Researcher: The target is a DUF6884 domain-containing protein from Capnocytophaga sp. oral taxon 336.

Target sequence: MNCKMRTIVLISCASQKEDSKMEAEKIYKSTLFKKSLAYAKKLKPDAIYILSALHHLLPLDRVTAPYNLTLNTMSKKERTEWGKKVVEQLKQVANLEKDTFVVLAGENYLTPIQSHLKHLELPLKGMKIGERLQFLTNKTA

Starting binder: DQESDFQEFLKIFMQMVREQMKKGGASDESIREEFKDVLEEFFEEEGGFTQQQREARKEAAMKELEAALAELAKQ

The two are predicted to dock like this:
């Protein structure tokens, strides 16, 4: 008989941030991030983490200072090293073999980590940014 | 190509914005700020635009938004 697996949602960060430190879930100005977070909460997962370019795996309630770093401007080598750090942090808070990971992220944040996640769900797969925005808006209406 | 991708995105996005306007509940300023934010996110993800190209396209998109807001205000 199968045990209930944990469901963990990972949301990529955004480059545009508020001007002062605050809880990580509030610091990103991106509409796409905000709608992703709203969708993630509707899934009622066991945990939600932010994939932060600077802080790697970032809990929603961690007070974070604004920063200017994005994977979108990193080299492939830099993204790969970033991904290794994220995976090491995930091992501390999740079971990579049993837990299900729902990833709401663009390709640059997804690619460095996806091969390490045994049970992966990609609700936004194949969607360009306009399609992702439309999907998330419809799902959180 | 870059221009085709931008126009396709903007078509989808403007449709969503017009639907939000008809529902009501958001101020014009809130709509403008969200619109600017989404435009910035598009260019951040889509490489290959120079800064001059980004600014020109953002300006054109904002004119579309203002026209839509003005049209709604006449109703």
């Amino acid at each position: 008989m199968n045990c209930k697996m944990r469901t963990i949602v990972l949301i990529s960060c955004a480059s545009q941030k508020e001007d002062s430190k605050m809880e990580a879930e509030k610091i990103y100005k991106s509409t796409l991030f905000k709608k992703s977070l709203a969708y993630a909460k509707k899934l009622k997962p066991d945990a939600i983490y932010i994939l932060s370019a600077l802080h790697h795996l970032l809990p929603l309630d961690r007070v974070t200072a604004p920063y200017n770093l994005t994977l979108n401007t990193m080299s492939k080598k830099e993204r790969t090293e970033w991904g290794k750090k994220v995976v090491e942090q995930l091992k501390q808070v999740a079971n990579l073999e049993k837990d299900t990971f729902v990833v709401l992220a663009g390709e640059n944040y997804l690619t460095p980590i996806q091969s390490h996640l045994k049970h992966l769900e990609l609700p936004l797969k194949g969607m360009k940014i306009g399609e992702r925005l439309q999907f998330l808006t419809n799902k959180t209406a | 190509d870059q221009e085709s991708d931008f126009q396709e995105f903007l078509k989808i996005f403007m449709q969503m914005v017009r639907e939000q306007m008809k529902k009501g509940g958001a101020s014009d300023e809130s709509i403008r700020e969200e619109f600017k934010d989404v435009l910035e996110e598009f260019f951040e993800e889509e490489g290959g635009f120079t800064q001059q190209q980004r600014e020109a396209r953002k300006e054109a998109a904002m004119k579309e938004l203002e026209a839509a807001l003005a049209e709604l205000a006449k109703q």

Modeller: All structures and outcomes here are computed predictions, and no binding has been measured.

Researcher: What happens with D37P and E45D together, in the binder's second helix?

Modeller: The modelled interface deteriorates sharply. In the starting design, our reference, D37 packs against target S30 and hydrogen-bonds to T31, while E45 forms a salt bridge with target R132. The mutant has no reliable predicted placement, so its contacts cannot be read. Proline may disrupt the helix, but the two mutations are not separated here.

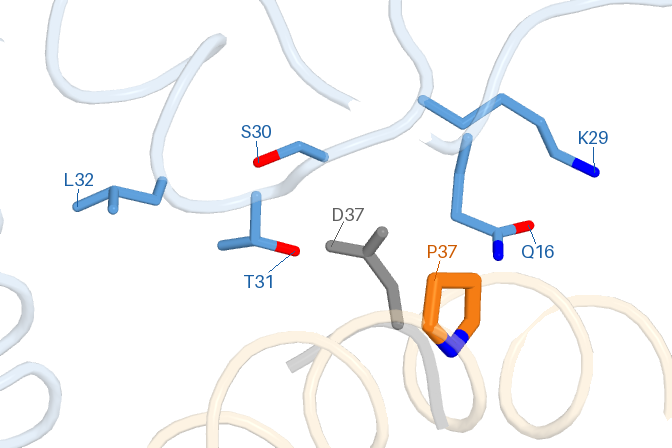
D37P near target S30, T31 and L32, with the old side chain gray, the new one orange and target residues blue. In every panel, a dashed line is a polar contact in that particular model; the text goes by what most predictions agree on, which may be fewer bonds.

Researcher: What about E34Y, earlier in that helix?

Modeller: With tyrosine, the modelled interface deteriorates. Both the old glutamate and the new ring rest against target T31, so the contacts leave the decline unexplained. The bulky ring may simply fit less well.

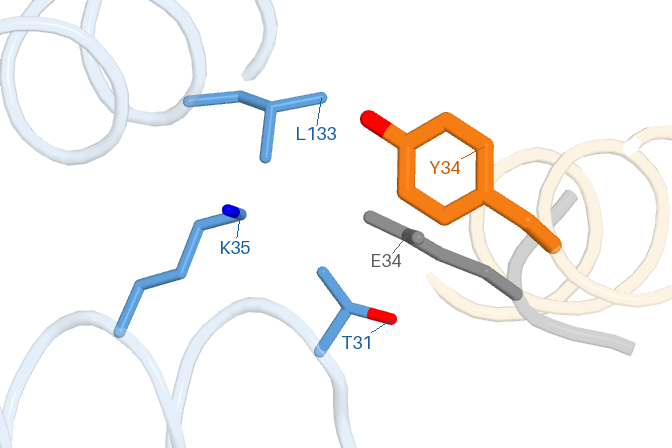
E34Y with target T31, K35 and L133.

Researcher: And two methionines, E34M and E41M?

Modeller: The modelled interface deteriorates for this pair. M34 only grazes target T31. M41 keeps the glutamate's packing against target L32 and I129 but loses its hydrogen bond to S30, having no carboxylate to accept it.

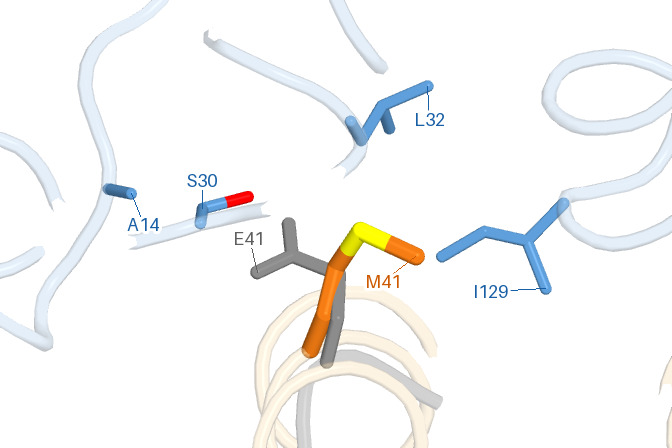
E41M with target S30, L32 and I129.

Researcher: How does E34M do alone?

Modeller: It leaves the modelled interface essentially unchanged, so we keep the starting design. Contact with target T31 again fades, while binder E33 gains a salt bridge to target K29. This points to E41M, and plausibly its missing hydrogen bond, as the trouble in the previous mutant.

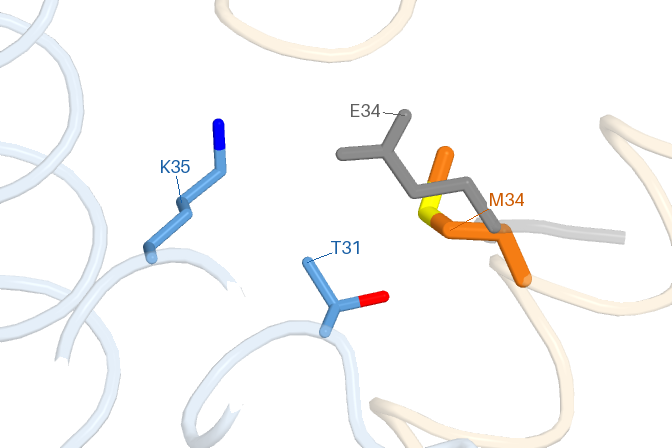
E34M with target T31 and K35.

Researcher: What do V38I and E44F do in the second helix?

Modeller: Together they make the modelled interface deteriorate. Isoleucine touches target T31 and L133, as valine does. F44 gives up the glutamate's hydrogen bond and packing with target S15 and lies against T70 and N72 instead. A nonpolar ring may suit these polar loop and helix residues poorly, though the larger residue at 38 could also contribute.

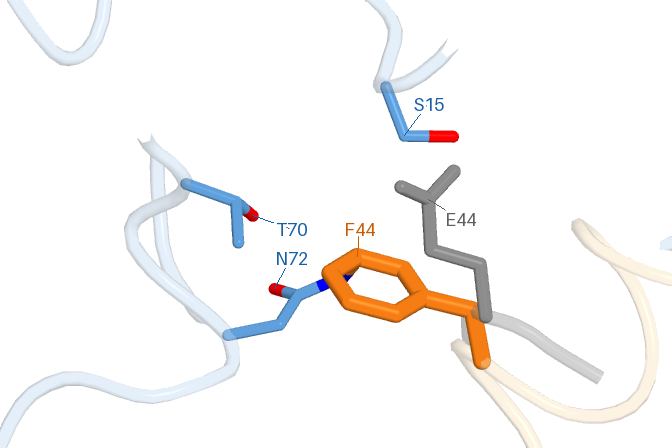
E44F with target S15, T70 and N72.

Researcher: Next is F35L, in the same helix.

Modeller: The modelled interface improves, and this mutant becomes the reference. Neither phenylalanine nor leucine makes lasting contact with the target, but binder E44 gains a hydrogen bond to target N72. The effect is presumably indirect, perhaps through how the binder's helices settle together.

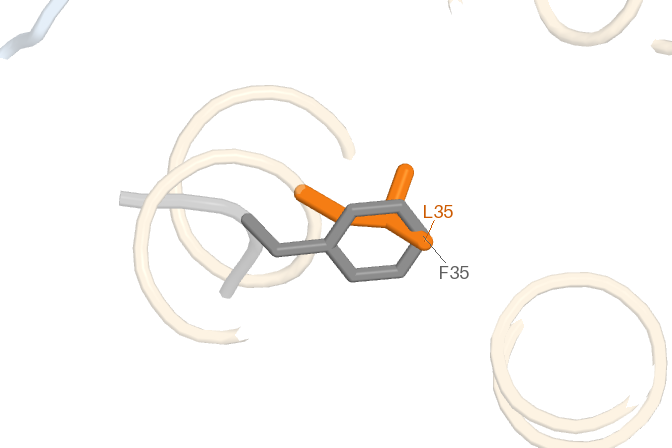
F35L, with no target residue close enough to be drawn.

Researcher: What about reversing a charge in the first helix, with K23E?

Modeller: The modelled interface holds steady, and the reference stays. Lysine only brushes target A141, and glutamate makes no sustained contact. Binder E44 loses its bond to target N72 at no evident cost, so that bond probably does not explain the gain from F35L.

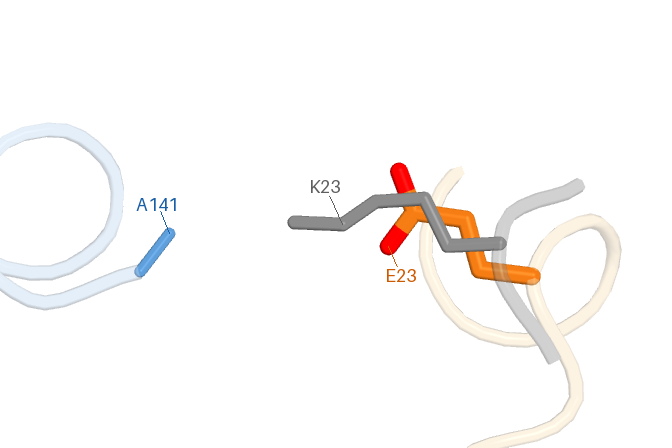
K23E with target A141.

Researcher: And D5Q, near the start of that helix?

Modeller: There is no real change in the modelled interface, so it is not carried forward. Aspartate packs and forms a salt bridge with target K128, whereas neutral glutamine hardly reaches it. Binder D37 gains packing on target T31. Either this compensates or the salt bridge contributes little.

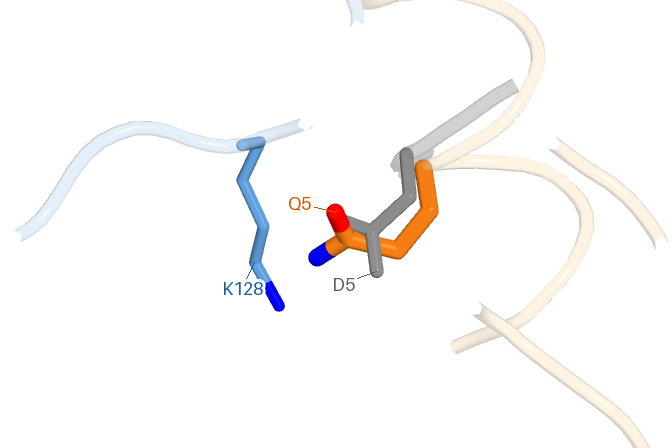
D5Q with target K128.

Researcher: How does M16R fare, also in the first helix?

Modeller: The modelled interface deteriorates severely. Methionine lies across L133, Q134 and T137 on a target helix. Arginine retains L133 and T137, loses Q134 and brings its positive charge close to target K35. Repulsion is a likely cause, at a site that appears suited to a nonpolar side chain.

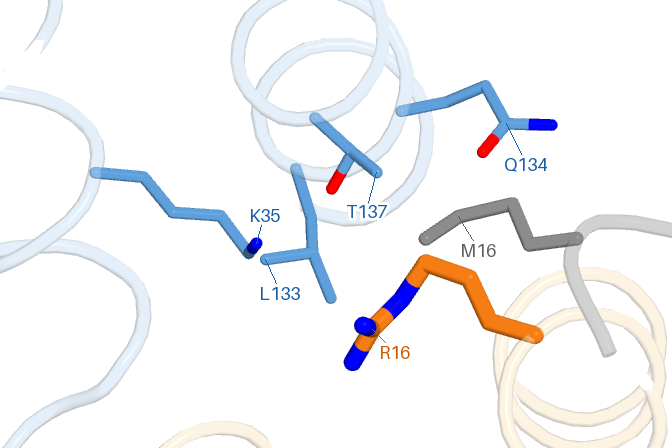
M16R with target K35, L133, Q134 and T137.

Researcher: What if K23R is combined with E40D?

Modeller: The modelled interface stays about level, and we keep the reference. R23 packs against target A141, which lysine only skims, while either acid at 40 has marginal contact with target Q16. Binder E44 again loses its bond to target N72. Both mutations preserve charge and seem to lie at the margins of the site.

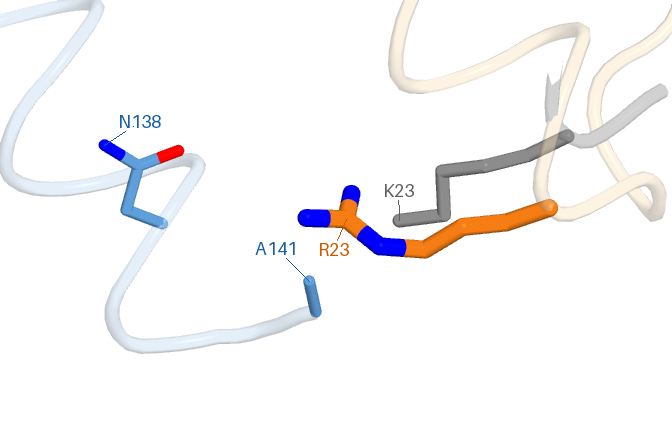
K23R with target N138 and A141.

Researcher: And E19K in the first helix with E41D in the second?

Modeller: This time the modelled interface improves, and both mutations join F35L in the reference. Position 19 scarcely touches target N138 before or after. D41 keeps the hydrogen bond to target S30 and the packing on L32, and adds packing on S30 and hydrogen bonds to the backbone of T31 and L32.

Researcher: Why would a shorter acid make those bonds?

Modeller: Backbone NH groups at the start of a helix lack their usual partners, and aspartate may hold its carboxylate at the right distance to cap them. That makes E41D the likelier contributor, though it is not isolated from E19K. Meanwhile, binder E44 gains a bond to the backbone of target S15 and loses one to N72, and binder E8 comes near the similarly charged target E131.

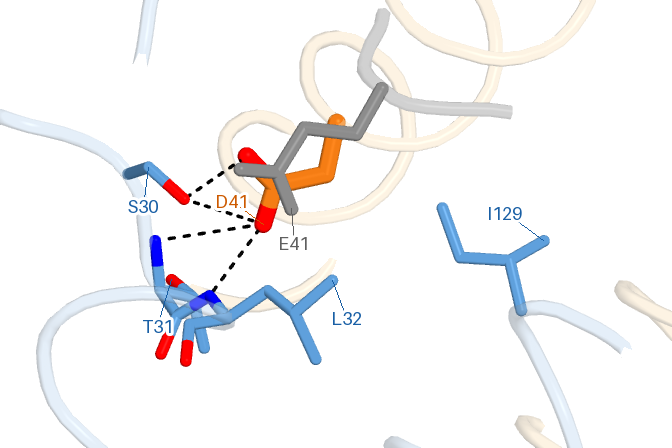
E41D with target S30, T31, L32 and I129.

Researcher: What follows from the two amides, M16N and D41Q?

Modeller: The modelled interface deteriorates. The short, polar N16 loses methionine's packing, keeping only faint contact with target L133 and Q134. Q41 still hydrogen-bonds to target S30 but not to the backbone of T31 and L32. Binder E34 also loses a salt bridge to target K35. Either mutation could be responsible.

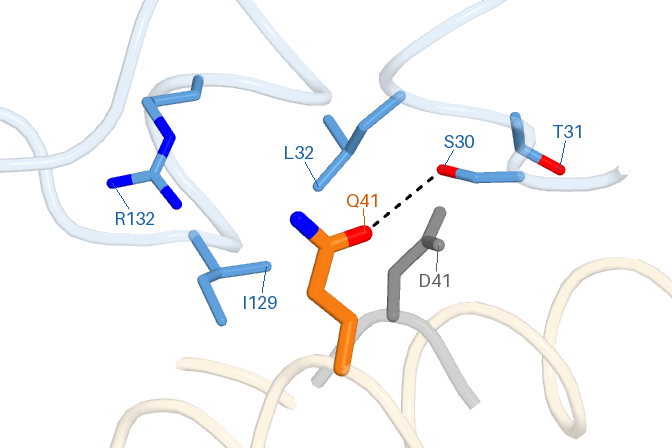
D41Q with target S30, T31 and L32.

Researcher: How about E44Q with E45D, further along the second helix?

Modeller: Against the reference, the modelled interface deteriorates. Q44 still touches target S15 but loses the hydrogen bonds to that residue and its backbone, along with packing on A14. D45 preserves the salt bridge to target R132 and packing on I129. The visible losses suggest position 44, although the pairing leaves this uncertain.

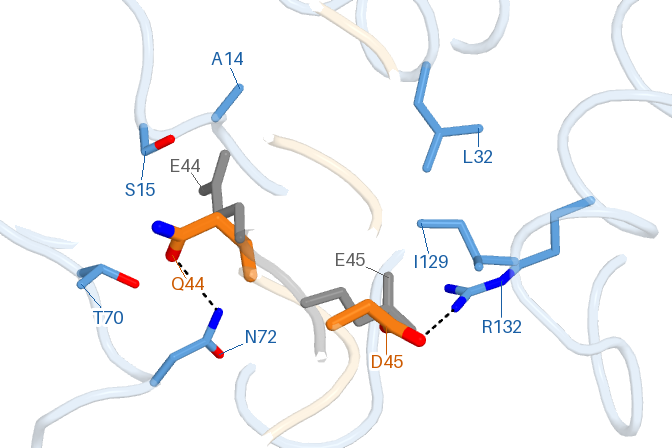
E44Q and E45D with target A14, S15, N72, I129 and R132.

Researcher: What does V38A do in the middle of that helix?

Modeller: Alanine makes the modelled interface improve, and it is added to the reference. Valine packs on target T31 and L133. Alanine gives up L133 but keeps T31, which now hydrogen-bonds to the binder's backbone at both 38 and 34. Binder E33 gains a salt bridge to target K29, and binder D37 packs against that lysine. The smaller side chain probably lets the helix sit closer.

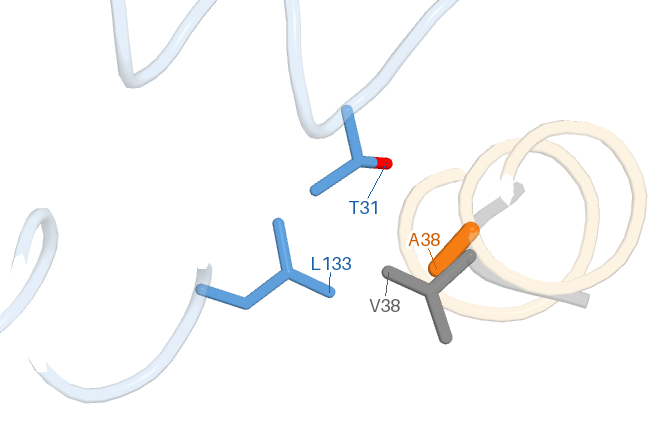
V38A with target T31 and L133.

Researcher: And D41K, one turn later?

Modeller: A steep deterioration of the modelled interface follows. Lysine packs against target L32 and I129 but loses aspartate's hydrogen bonds to S30 and the backbone of T31 and L32. The bond between binder E34's backbone and target T31 also goes. Lysine donates hydrogen bonds, and this site apparently needs an acceptor.

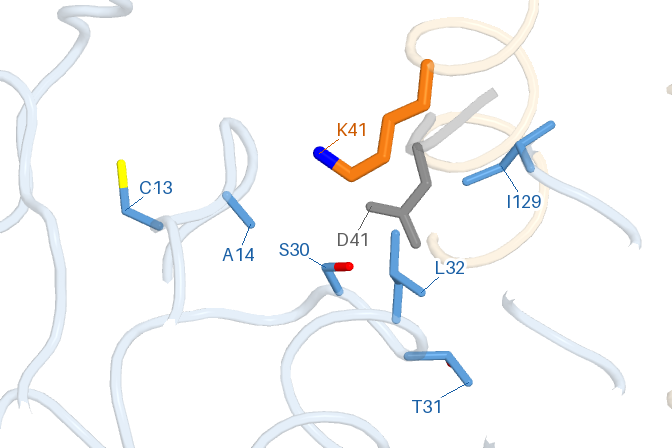
D41K with target S30, T31, L32 and I129.

Researcher: What about I12P, in the first helix?

Modeller: Here the modelled interface deteriorates. Isoleucine packs against target G130 and Q134, while proline only grazes Q134. Binder F9 also loses target I129, despite new contacts from binder E8 to target K128 and binder F13 to target L133. Lost packing and a distorted helix are both plausible causes.

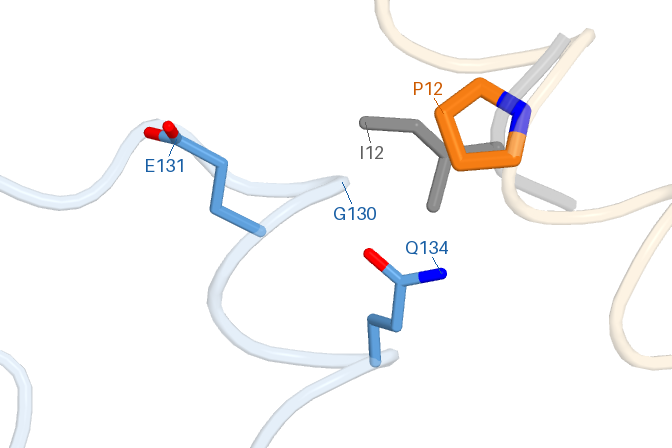
I12P with target G130, E131 and Q134.

Researcher: Which design comes out best overall?

Modeller: The one carrying E19K, F35L, V38A and E41D. Its modelled interface improves greatly over the start and is predicted with confidence.

Final binder: DQESDFQEFLKIFMQMVRKQMKKGGASDESIREELKDALEDFFEEEGGFTQQQREARKEAAMKELEAALAELAKQ

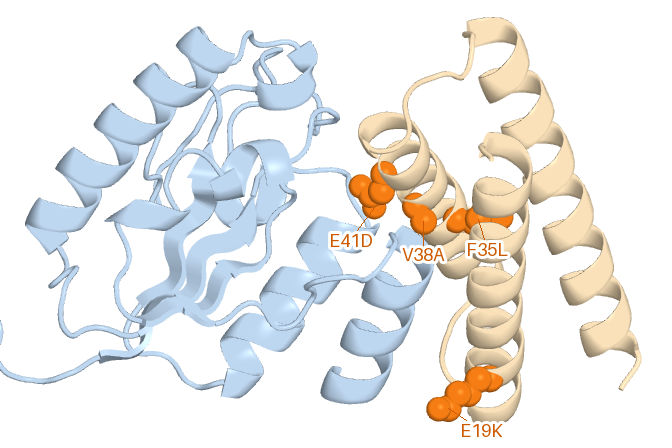
The final complex, with the target pale blue, the binder pale orange and side chains that differ from the start as orange spheres.

Researcher: So what does this target want from a binder?

Modeller: The predictions favor a second helix fitted closely against target S30, T31 and L32, with aspartate at binder position 41 to accept hydrogen bonds and a small alanine at 38. Acidic side chains flank them: binder E33, E34 and D37 pair with target K29, K34 and K35, binder E44 bonds to target S15, and binder E45 pairs with target R132. On the first helix, they favor nonpolar F9, I12 and M16 against the target helix from I129 to Q134. Leucine is preferred to phenylalanine at binder position 35, away from the target, while positions 5, 23 and 40 look tolerant.

The predictions argue against positive charge at 16 or 41, tyrosine at 34 and proline in the contacting helices. Less certainly, because the evidence comes from paired mutations, they also disfavor a short polar residue at 16 and removing the acid at 41 or 44.